Side-chain choices for a nanobody against a Spirochaetota glutaredoxin domain

A phenylalanine on a helix is the most distinctive residue of this site, offering a binder an aromatic ring amid largely hydrophobic neighbours. The target is a glutaredoxin domain-containing protein from Spirochaetota, and the binder is a nanobody. All structures and effects on binding here are computed, so treat them as plausible guesses rather than measurements.

Target sequence: MNLENLSIKEKEGLRKDHEIMVYALSTCIFCKKALAFLDANHFTYKYLFIDLIPFESKNAIKKELSERFKENVIFPFMVIDARKHLIGFIESEWKMALGA

Starting nanobody: EVQLVESGGGVVQPGRSLRLSCAASGFFDEDEAMHWVRQAPGKGLEWIGNISYSGSTNYNPSLKSLVTISRDDSTNTLYLQMNSLRAEDTAIYYCARGPYLSGSPERILQFLQYWGKGTLVTVSS

In silico complex, binder last:
Amino acid sequence: MNLENLSIKEKEGLRKDHEIMVYALSTCIFCKKALAFLDANHFTYKYLFIDLIPFESKNAIKKELSERFKENVIFPFMVIDARKHLIGFIESEWKMALGA
Amino acid sequence: EVQLVESGGGVVQPGRSLRLSCAASGFFDEDEAMHWVRQAPGKGLEWIGNISYSGSTNYNPSLKSLVTISRDDSTNTLYLQMNSLRAEDTAIYYCARGPYLSGSPERILQFLQYWGKGTLVTVSS
Repeated sequence: MNLENLSIKEKEGLRKDHEIMVYALSTCIFCKKALAFLDANHFTYKYLFIDLIPFESKNAIKKELSERFKENVIFPFMVIDARKHLIGFIESEWKMALGA
Repeated sequence: EVQLVESGGGVVQPGRSLRLSCAASGFFDEDEAMHWVRQAPGKGLEWIGNISYSGSTNYNPSLKSLVTISRDDSTNTLYLQMNSLRAEDTAIYYCARGPYLSGSPERILQFLQYWGKGTLVTVSS
């Protein structure tokens, strides 16, 4: 899977104490709430709307995430520091994981 | 590509009934359901209920007597029937797609994946 050809977006904030990657769907309300949470707390993060990339790339990403984290892929899917993950946006869980 | 388009919203008088529609493209898995959710002005999201591929329904207990969810398989259209509308039913109403779940409304909401843009219902005299 070649992520360099995907439209990964980057958002710069003052907080860079975590490496944050969010996989999301562009029409998902809880995905939008999650990104708004990161913006409001000034985190630097990357994100990708997997519904806006080619279908085969979407499926490859879902398979990799499922296998790597032993998890059903539910969006938003946040990867923290390349080793921790959260599925779905529950604000209290994201606050605890990120120290917000 | 999944697309969900709600319609049927508008201004209605208290005590009246209203039926909302959601045109859906594709129905990928038998394990999925279509859901209705609403958000009143200044309030959080409130899960209304769902209907499975097979037609089984679950409802938010607080709304169960006020609403009926149905589906027309031939047109892939989801319906929300609302009766005896009150001012507090004023909200944006969304259809959404996610796993078929029963349980707490809060948990179900976080698993909804694809959402429509919503249709506004205003209940006003």

Numbering runs sequentially along each chain, with no antibody scheme. In the starting model, the binder's framework residues Leu45, Tyr94 and Trp115 cover the target from Thr27 to Phe30, while CDR3 meets target Leu25, Phe30, Ile74 and Phe75. Each round is compared with the best design so far, which I call the working design.

Round 1 is p.Leu112Lys/p.Gln113Phe, and the call is that predicted binding is down. In CDR3, Leu112 only grazes target Cys28, while Gln113 lies against target Ile74 and Phe75 and hydrogen bonds to the Phe75 backbone. The variant cannot be placed reliably. A phenylalanine side chain cannot make that bond, and lysine brings charge to a greasy surface, so either could be responsible. Both are dropped.

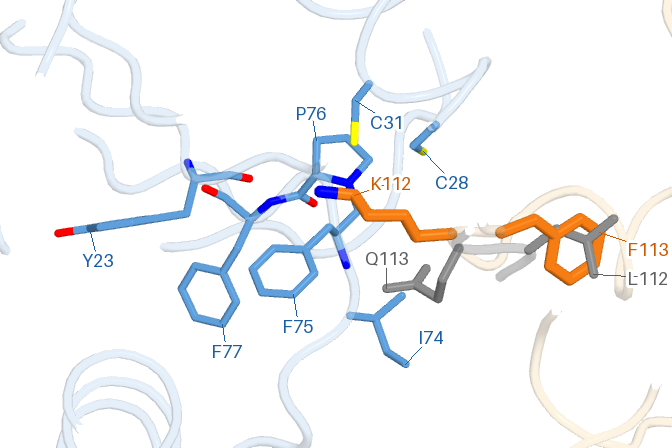
Here p.Leu112Lys/p.Gln113Phe is laid onto the earlier pose, with old side chains gray, new ones orange and target residues, including Cys28, Ile74 and Phe75, blue. Here and below, any dashes link polar atoms that lie close in one sampled model; some don't hold up in repeat predictions, and the text doesn't count them.

Round 2 is p.Gln113His, and its predicted affinity classes as compromised. No dependable pose remains. Histidine is polar too, but its rigid ring may fail to reach the target's Phe75 backbone as the flexible amide does. Gln113 stays.

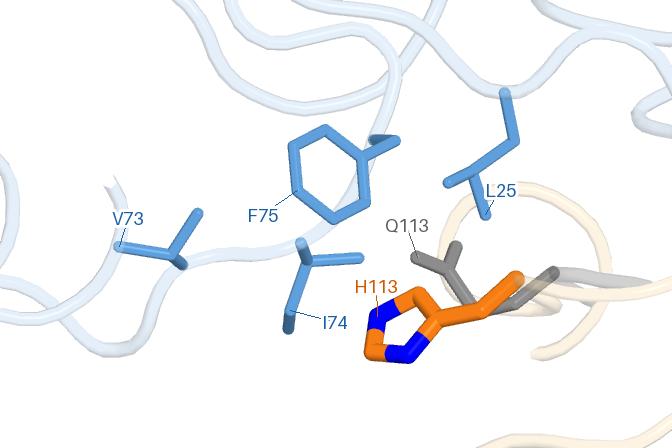
The edit p.Gln113His is shown with target Leu25, Val73, Ile74 and Phe75.

With p.Tyr114Lys in round 3, affinity is expected to decrease. This CDR3 tyrosine rests on target Leu25, whereas the lysine variant has no trustworthy placement. A positive charge may be unwelcome so near target Lys58, and the edit is set aside.

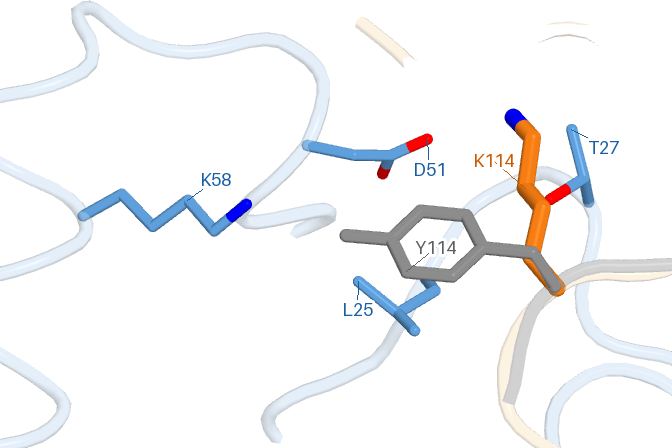
The edit p.Tyr114Lys is overlaid on the earlier pose beside target Leu25, Thr27, Asp51 and Lys58.

Round 4, p.Leu112Asn/p.Tyr114Phe, probably impairs binding, according to the prediction. The original side chains touch target Cys28 and Leu25 respectively, but the new complex is too uncertain to read. This pair alone cannot tell us which edit hurts, and neither is kept.

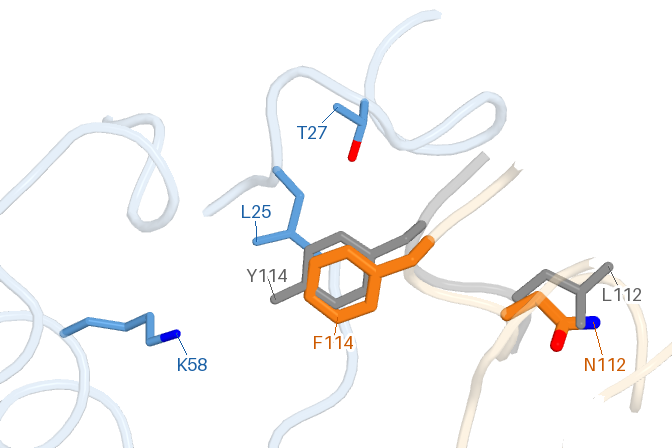
The pair p.Leu112Asn/p.Tyr114Phe appears with target Leu25, Thr27 and Lys58.

Under p.Phe111Gln in round 5, modelled binding is worse. Phe111 in CDR3 leans on target Ile74, and with glutamine the binder finds no convincing pose. An amide is presumably a poor substitute for a ring against that hydrocarbon side chain, so Phe111 remains.

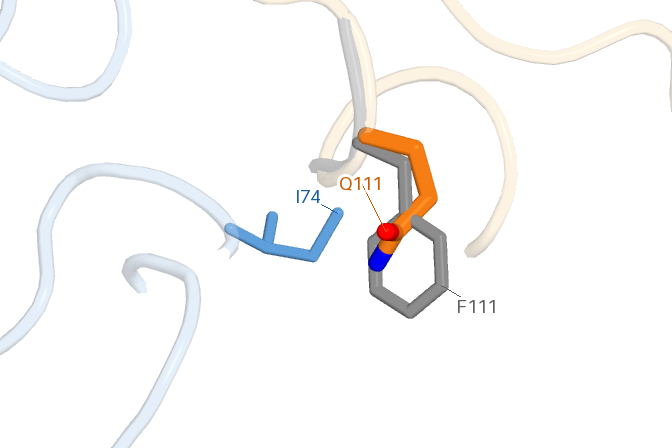
The edit p.Phe111Gln is laid onto the earlier pose next to target Ile74.

Round 6 tries p.Tyr114Phe alone, and predicted binding is again down. Only a hydroxyl is removed, yet the pose becomes unreliable. The contact with target Leu25 does not explain this, since phenylalanine should be able to make it too. The tyrosine stays.

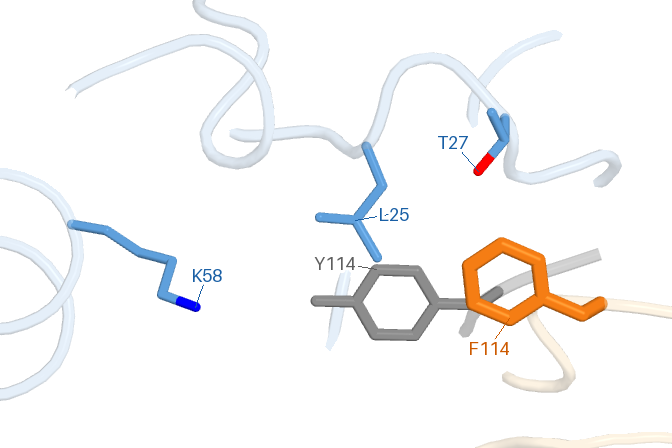
The edit p.Tyr114Phe is shown near target Leu25, Thr27 and Lys58.

For p.Leu112Asp in round 7, computed affinity is compromised. Leucine's brush with target Cys28 looks minor, but the aspartate variant cannot be positioned with confidence. A likely reason is the cost of stripping water from a carboxylate near a nonpolar surface. The working design is still the starting nanobody.

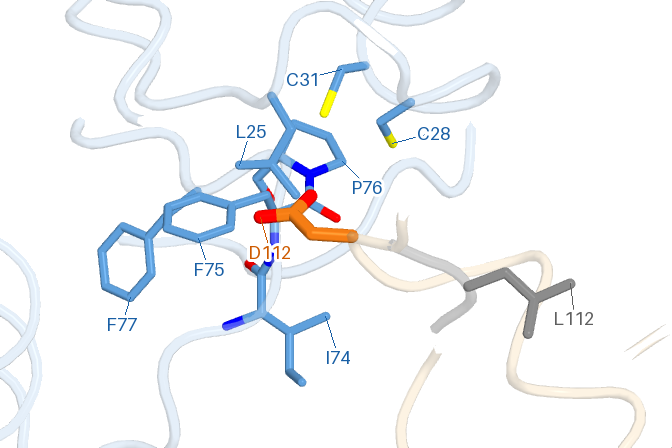
The edit p.Leu112Asp is overlaid on the earlier pose among target residues including Cys28, Cys31, Phe75 and Pro76.

With p.Gln110Ala in round 8, affinity is expected to increase greatly. The CDR3 glutamine only skims target Phe30, Gly88, Phe89 and Ile90. Alanine settles against Phe30, and the binder's neighbouring Phe111 gains contact with target Ile87. My reading is that removing a long polar side chain lets the loop seat better on this hydrophobic patch. Ala110 enters the working design.

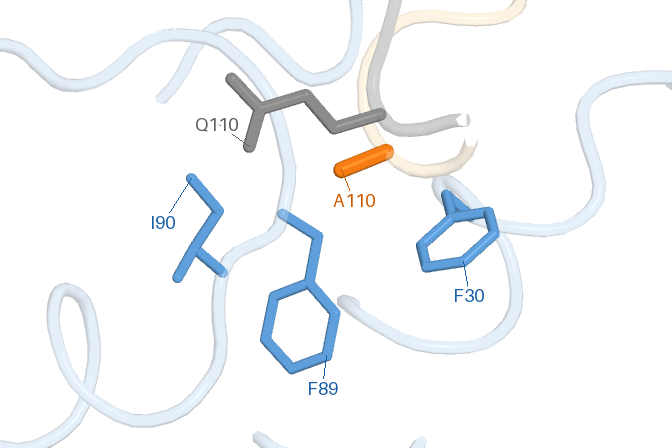
The edit p.Gln110Ala is shown with target Phe30, Phe89 and Ile90.

Round 9, p.Ala110Pro, is predicted to improve binding. Proline keeps the contact with target Phe30 and adds Ile90, while binder Trp115 gains a backbone-to-backbone hydrogen bond with target Thr27. The compact ring supplies more nonpolar surface and restricts the backbone, which may hold CDR3 in a suitable shape. Pro110 is carried forward.

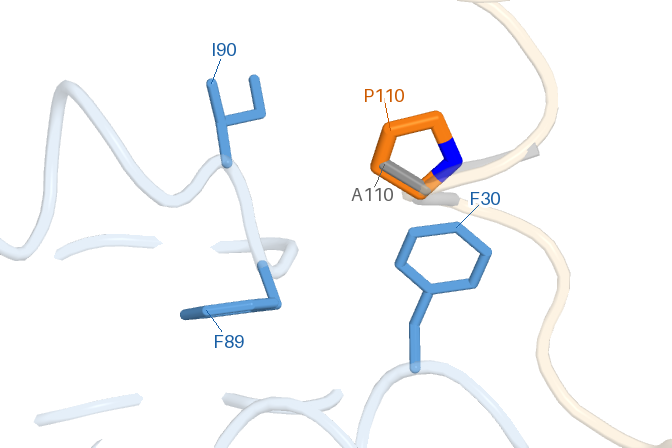
The edit p.Ala110Pro appears beside target Phe30, Phe89 and Ile90.

Under p.Phe28Leu/p.Tyr53Ser in round 10, modelled binding is better. These binder positions lie in CDR1 and CDR2 respectively, and neither touches the target consistently before or after. The contacts therefore offer no explanation, and neither edit can take the credit alone. Both join the working design.

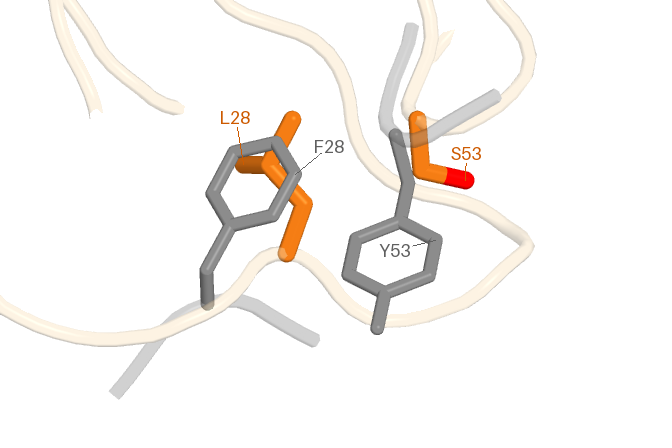
The pair p.Phe28Leu/p.Tyr53Ser is shown, with no target residue close enough to draw.

Round 11 is p.Tyr114Met, and the call is that predicted binding is about flat. In the working design, Tyr114 now hydrogen bonds to target Lys58 as well as touching Leu25. Methionine retains only the Leu25 contact, which suggests the bond is dispensable here. With no gain, Tyr114 stays.

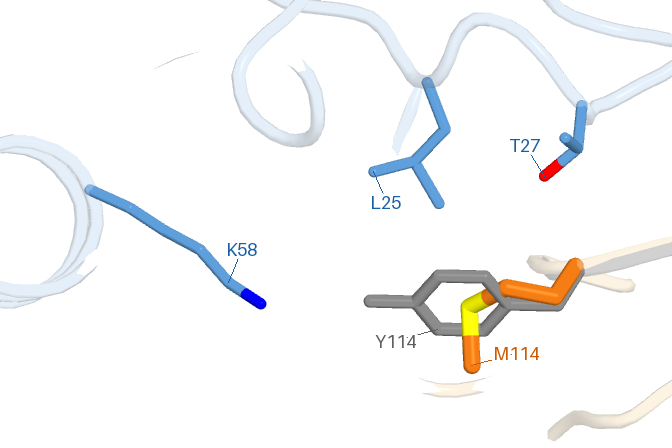
The edit p.Tyr114Met is drawn with target Leu25, Thr27 and Lys58.

For p.Tyr114Val in round 12, computed affinity is essentially unaltered. Valine gives up both tyrosine contacts and merely brushes target Thr27. That is surprising after the milder phenylalanine edit fared poorly. Perhaps the improved interface depends less on this position, but different substitutions in different backgrounds cannot establish that. The working design is unchanged.

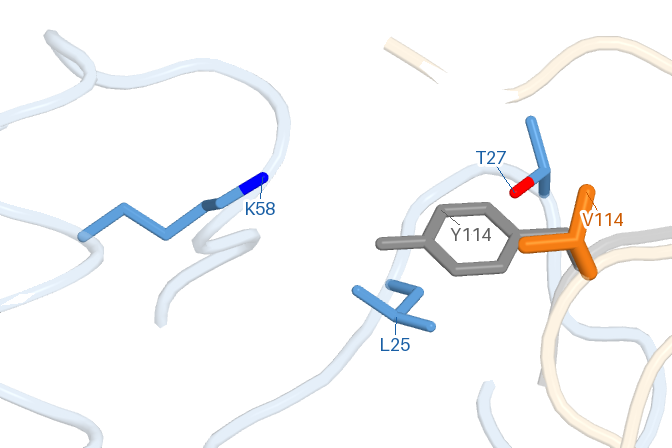
The edit p.Tyr114Val appears near target Leu25, Thr27 and Lys58.

With p.Pro110Trp in round 13, affinity is expected to decrease sharply. Tryptophan still meets target Phe30 and Ile90, but binder Phe111 loses target Ile87, and binder Tyr114 loses its bond to target Lys58. The bulky ring plausibly pushes the loop out of place. Taken with glutamine, alanine and proline, this suggests that being hydrophobic is not enough here unless the residue is also small. Pro110 is retained.

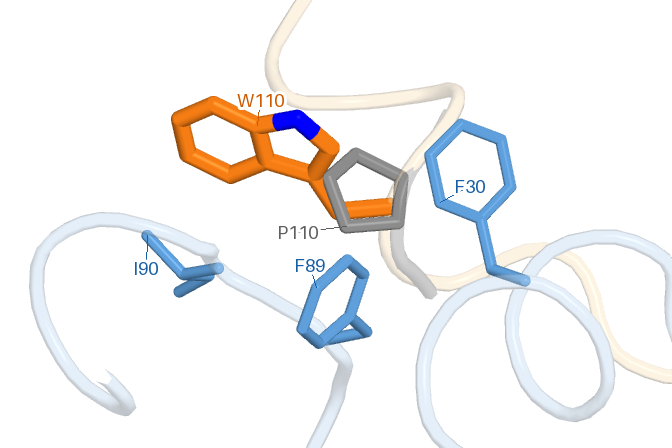
The edit p.Pro110Trp is shown against target Phe30, Phe89 and Ile90.

Round 14, p.Leu109Asp, is predicted to impair binding severely. Leu109 in CDR3 sits against target Phe30, and the aspartate variant has no credible pose. Putting a charge in the hydrophobic cover over that ring is the likely problem, so the leucine stays.

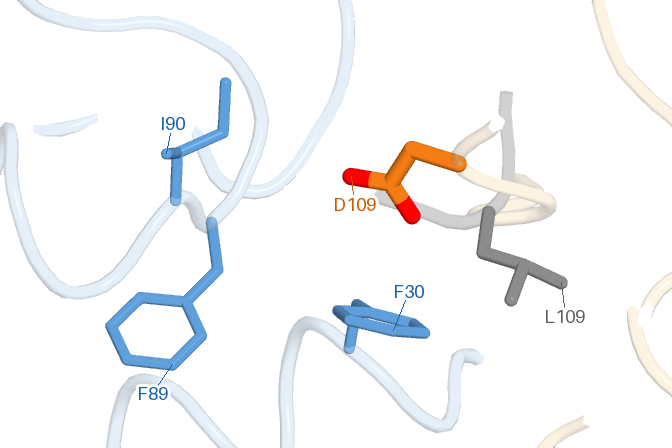
The edit p.Leu109Asp is laid onto the earlier pose by target Phe30, Phe89 and Ile90.

Under p.Glu30Asp in round 15, modelled binding is largely unaffected. This position in the binder's CDR1 makes no lasting target contact with either side chain, and the charge is conserved, so little change makes sense. The edit is not adopted.

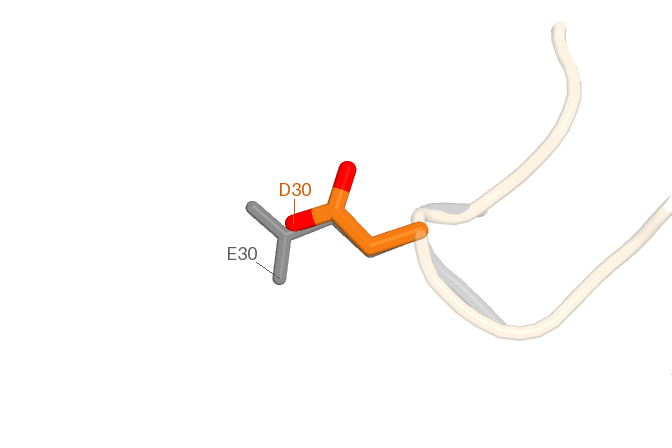
The edit p.Glu30Asp is shown, with no target residue near enough to include.

Round 16 is p.Pro110Ala/p.Gln113Ser, and the call is that predicted binding is down. Alanine keeps contact with target Phe30 and Ile90 and adds a backbone-to-backbone hydrogen bond with Phe89. Serine still touches target Phe75 and bonds to its backbone, but lacks glutamine's contacts with Leu25 and Ile74. Elsewhere, binder Arg107 gains a salt bridge with target Glu93, while the bonds from binder Tyr114 to target Lys58 and binder Trp115 to target Thr27 disappear. The new polar contacts apparently fail to cover the losses. Round 9 suggests that removing proline contributes, but serine's share is unknown. Neither edit is kept.

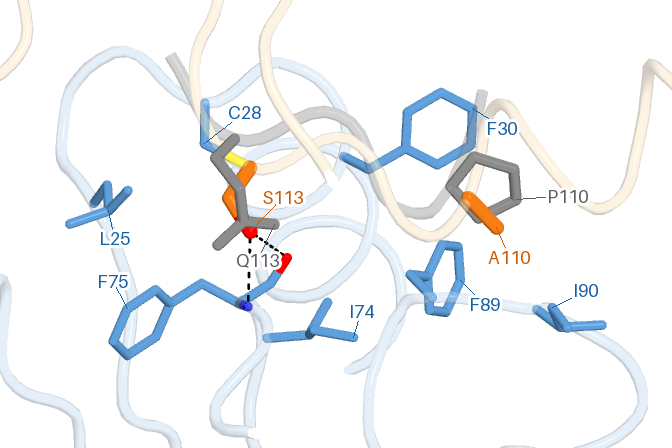
The pair p.Pro110Ala/p.Gln113Ser appears with target residues including Leu25, Phe30, Ile74, Phe75, Phe89 and Ile90.

The best design overall is the one from round 10. It carries p.Phe28Leu/p.Tyr53Ser/p.Gln110Pro relative to the start and is predicted to bind far better, with a confidently modelled interface.

Final nanobody: EVQLVESGGGVVQPGRSLRLSCAASGFLDEDEAMHWVRQAPGKGLEWIGNISSSGSTNYNPSLKSLVTISRDDSTNTLYLQMNSLRAEDTAIYYCARGPYLSGSPERILPFLQYWGKGTLVTVSS

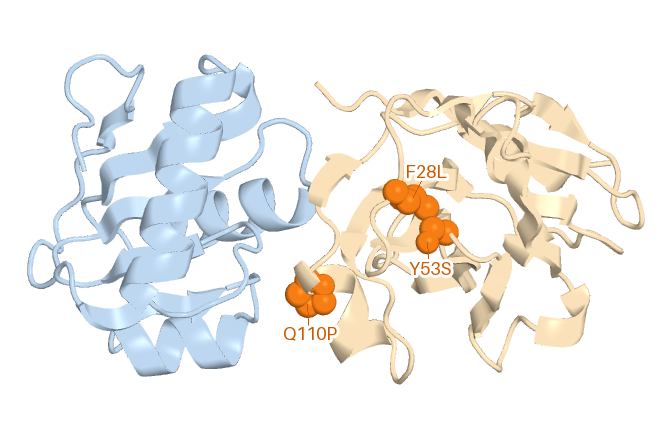
The whole final complex has the target in pale blue and the binder in pale orange, with side chains that differ from the start as orange spheres.

For this target, the predictions favor a close hydrophobic fit around Phe30, supplied by binder Leu45, Leu109, Pro110 and Trp115, with binder Tyr94 on neighbouring target Ile29. Binder position 110 does best with a compact nonpolar residue, proline ahead of alanine. Position 111 suits phenylalanine, which spans target Ile74, Ile87, Gly88 and Ile90. Position 113 suits glutamine, which combines packing with a hydrogen bond to the target's Phe75 backbone. Binder Glu1 also touches target Asp51 and forms a salt bridge with Lys58, though none of the framework contacts is tested by an edit.

The predictions also favor keeping binder Leu28 and Ser53 as a pair, and tyrosine is the safe choice at 114, although the improved design tolerates methionine or valine. They argue against long or bulky side chains at 110, aspartate at 109 or 112, glutamine at 111, histidine at 113 and, at least in the starting background, lysine or phenylalanine at 114.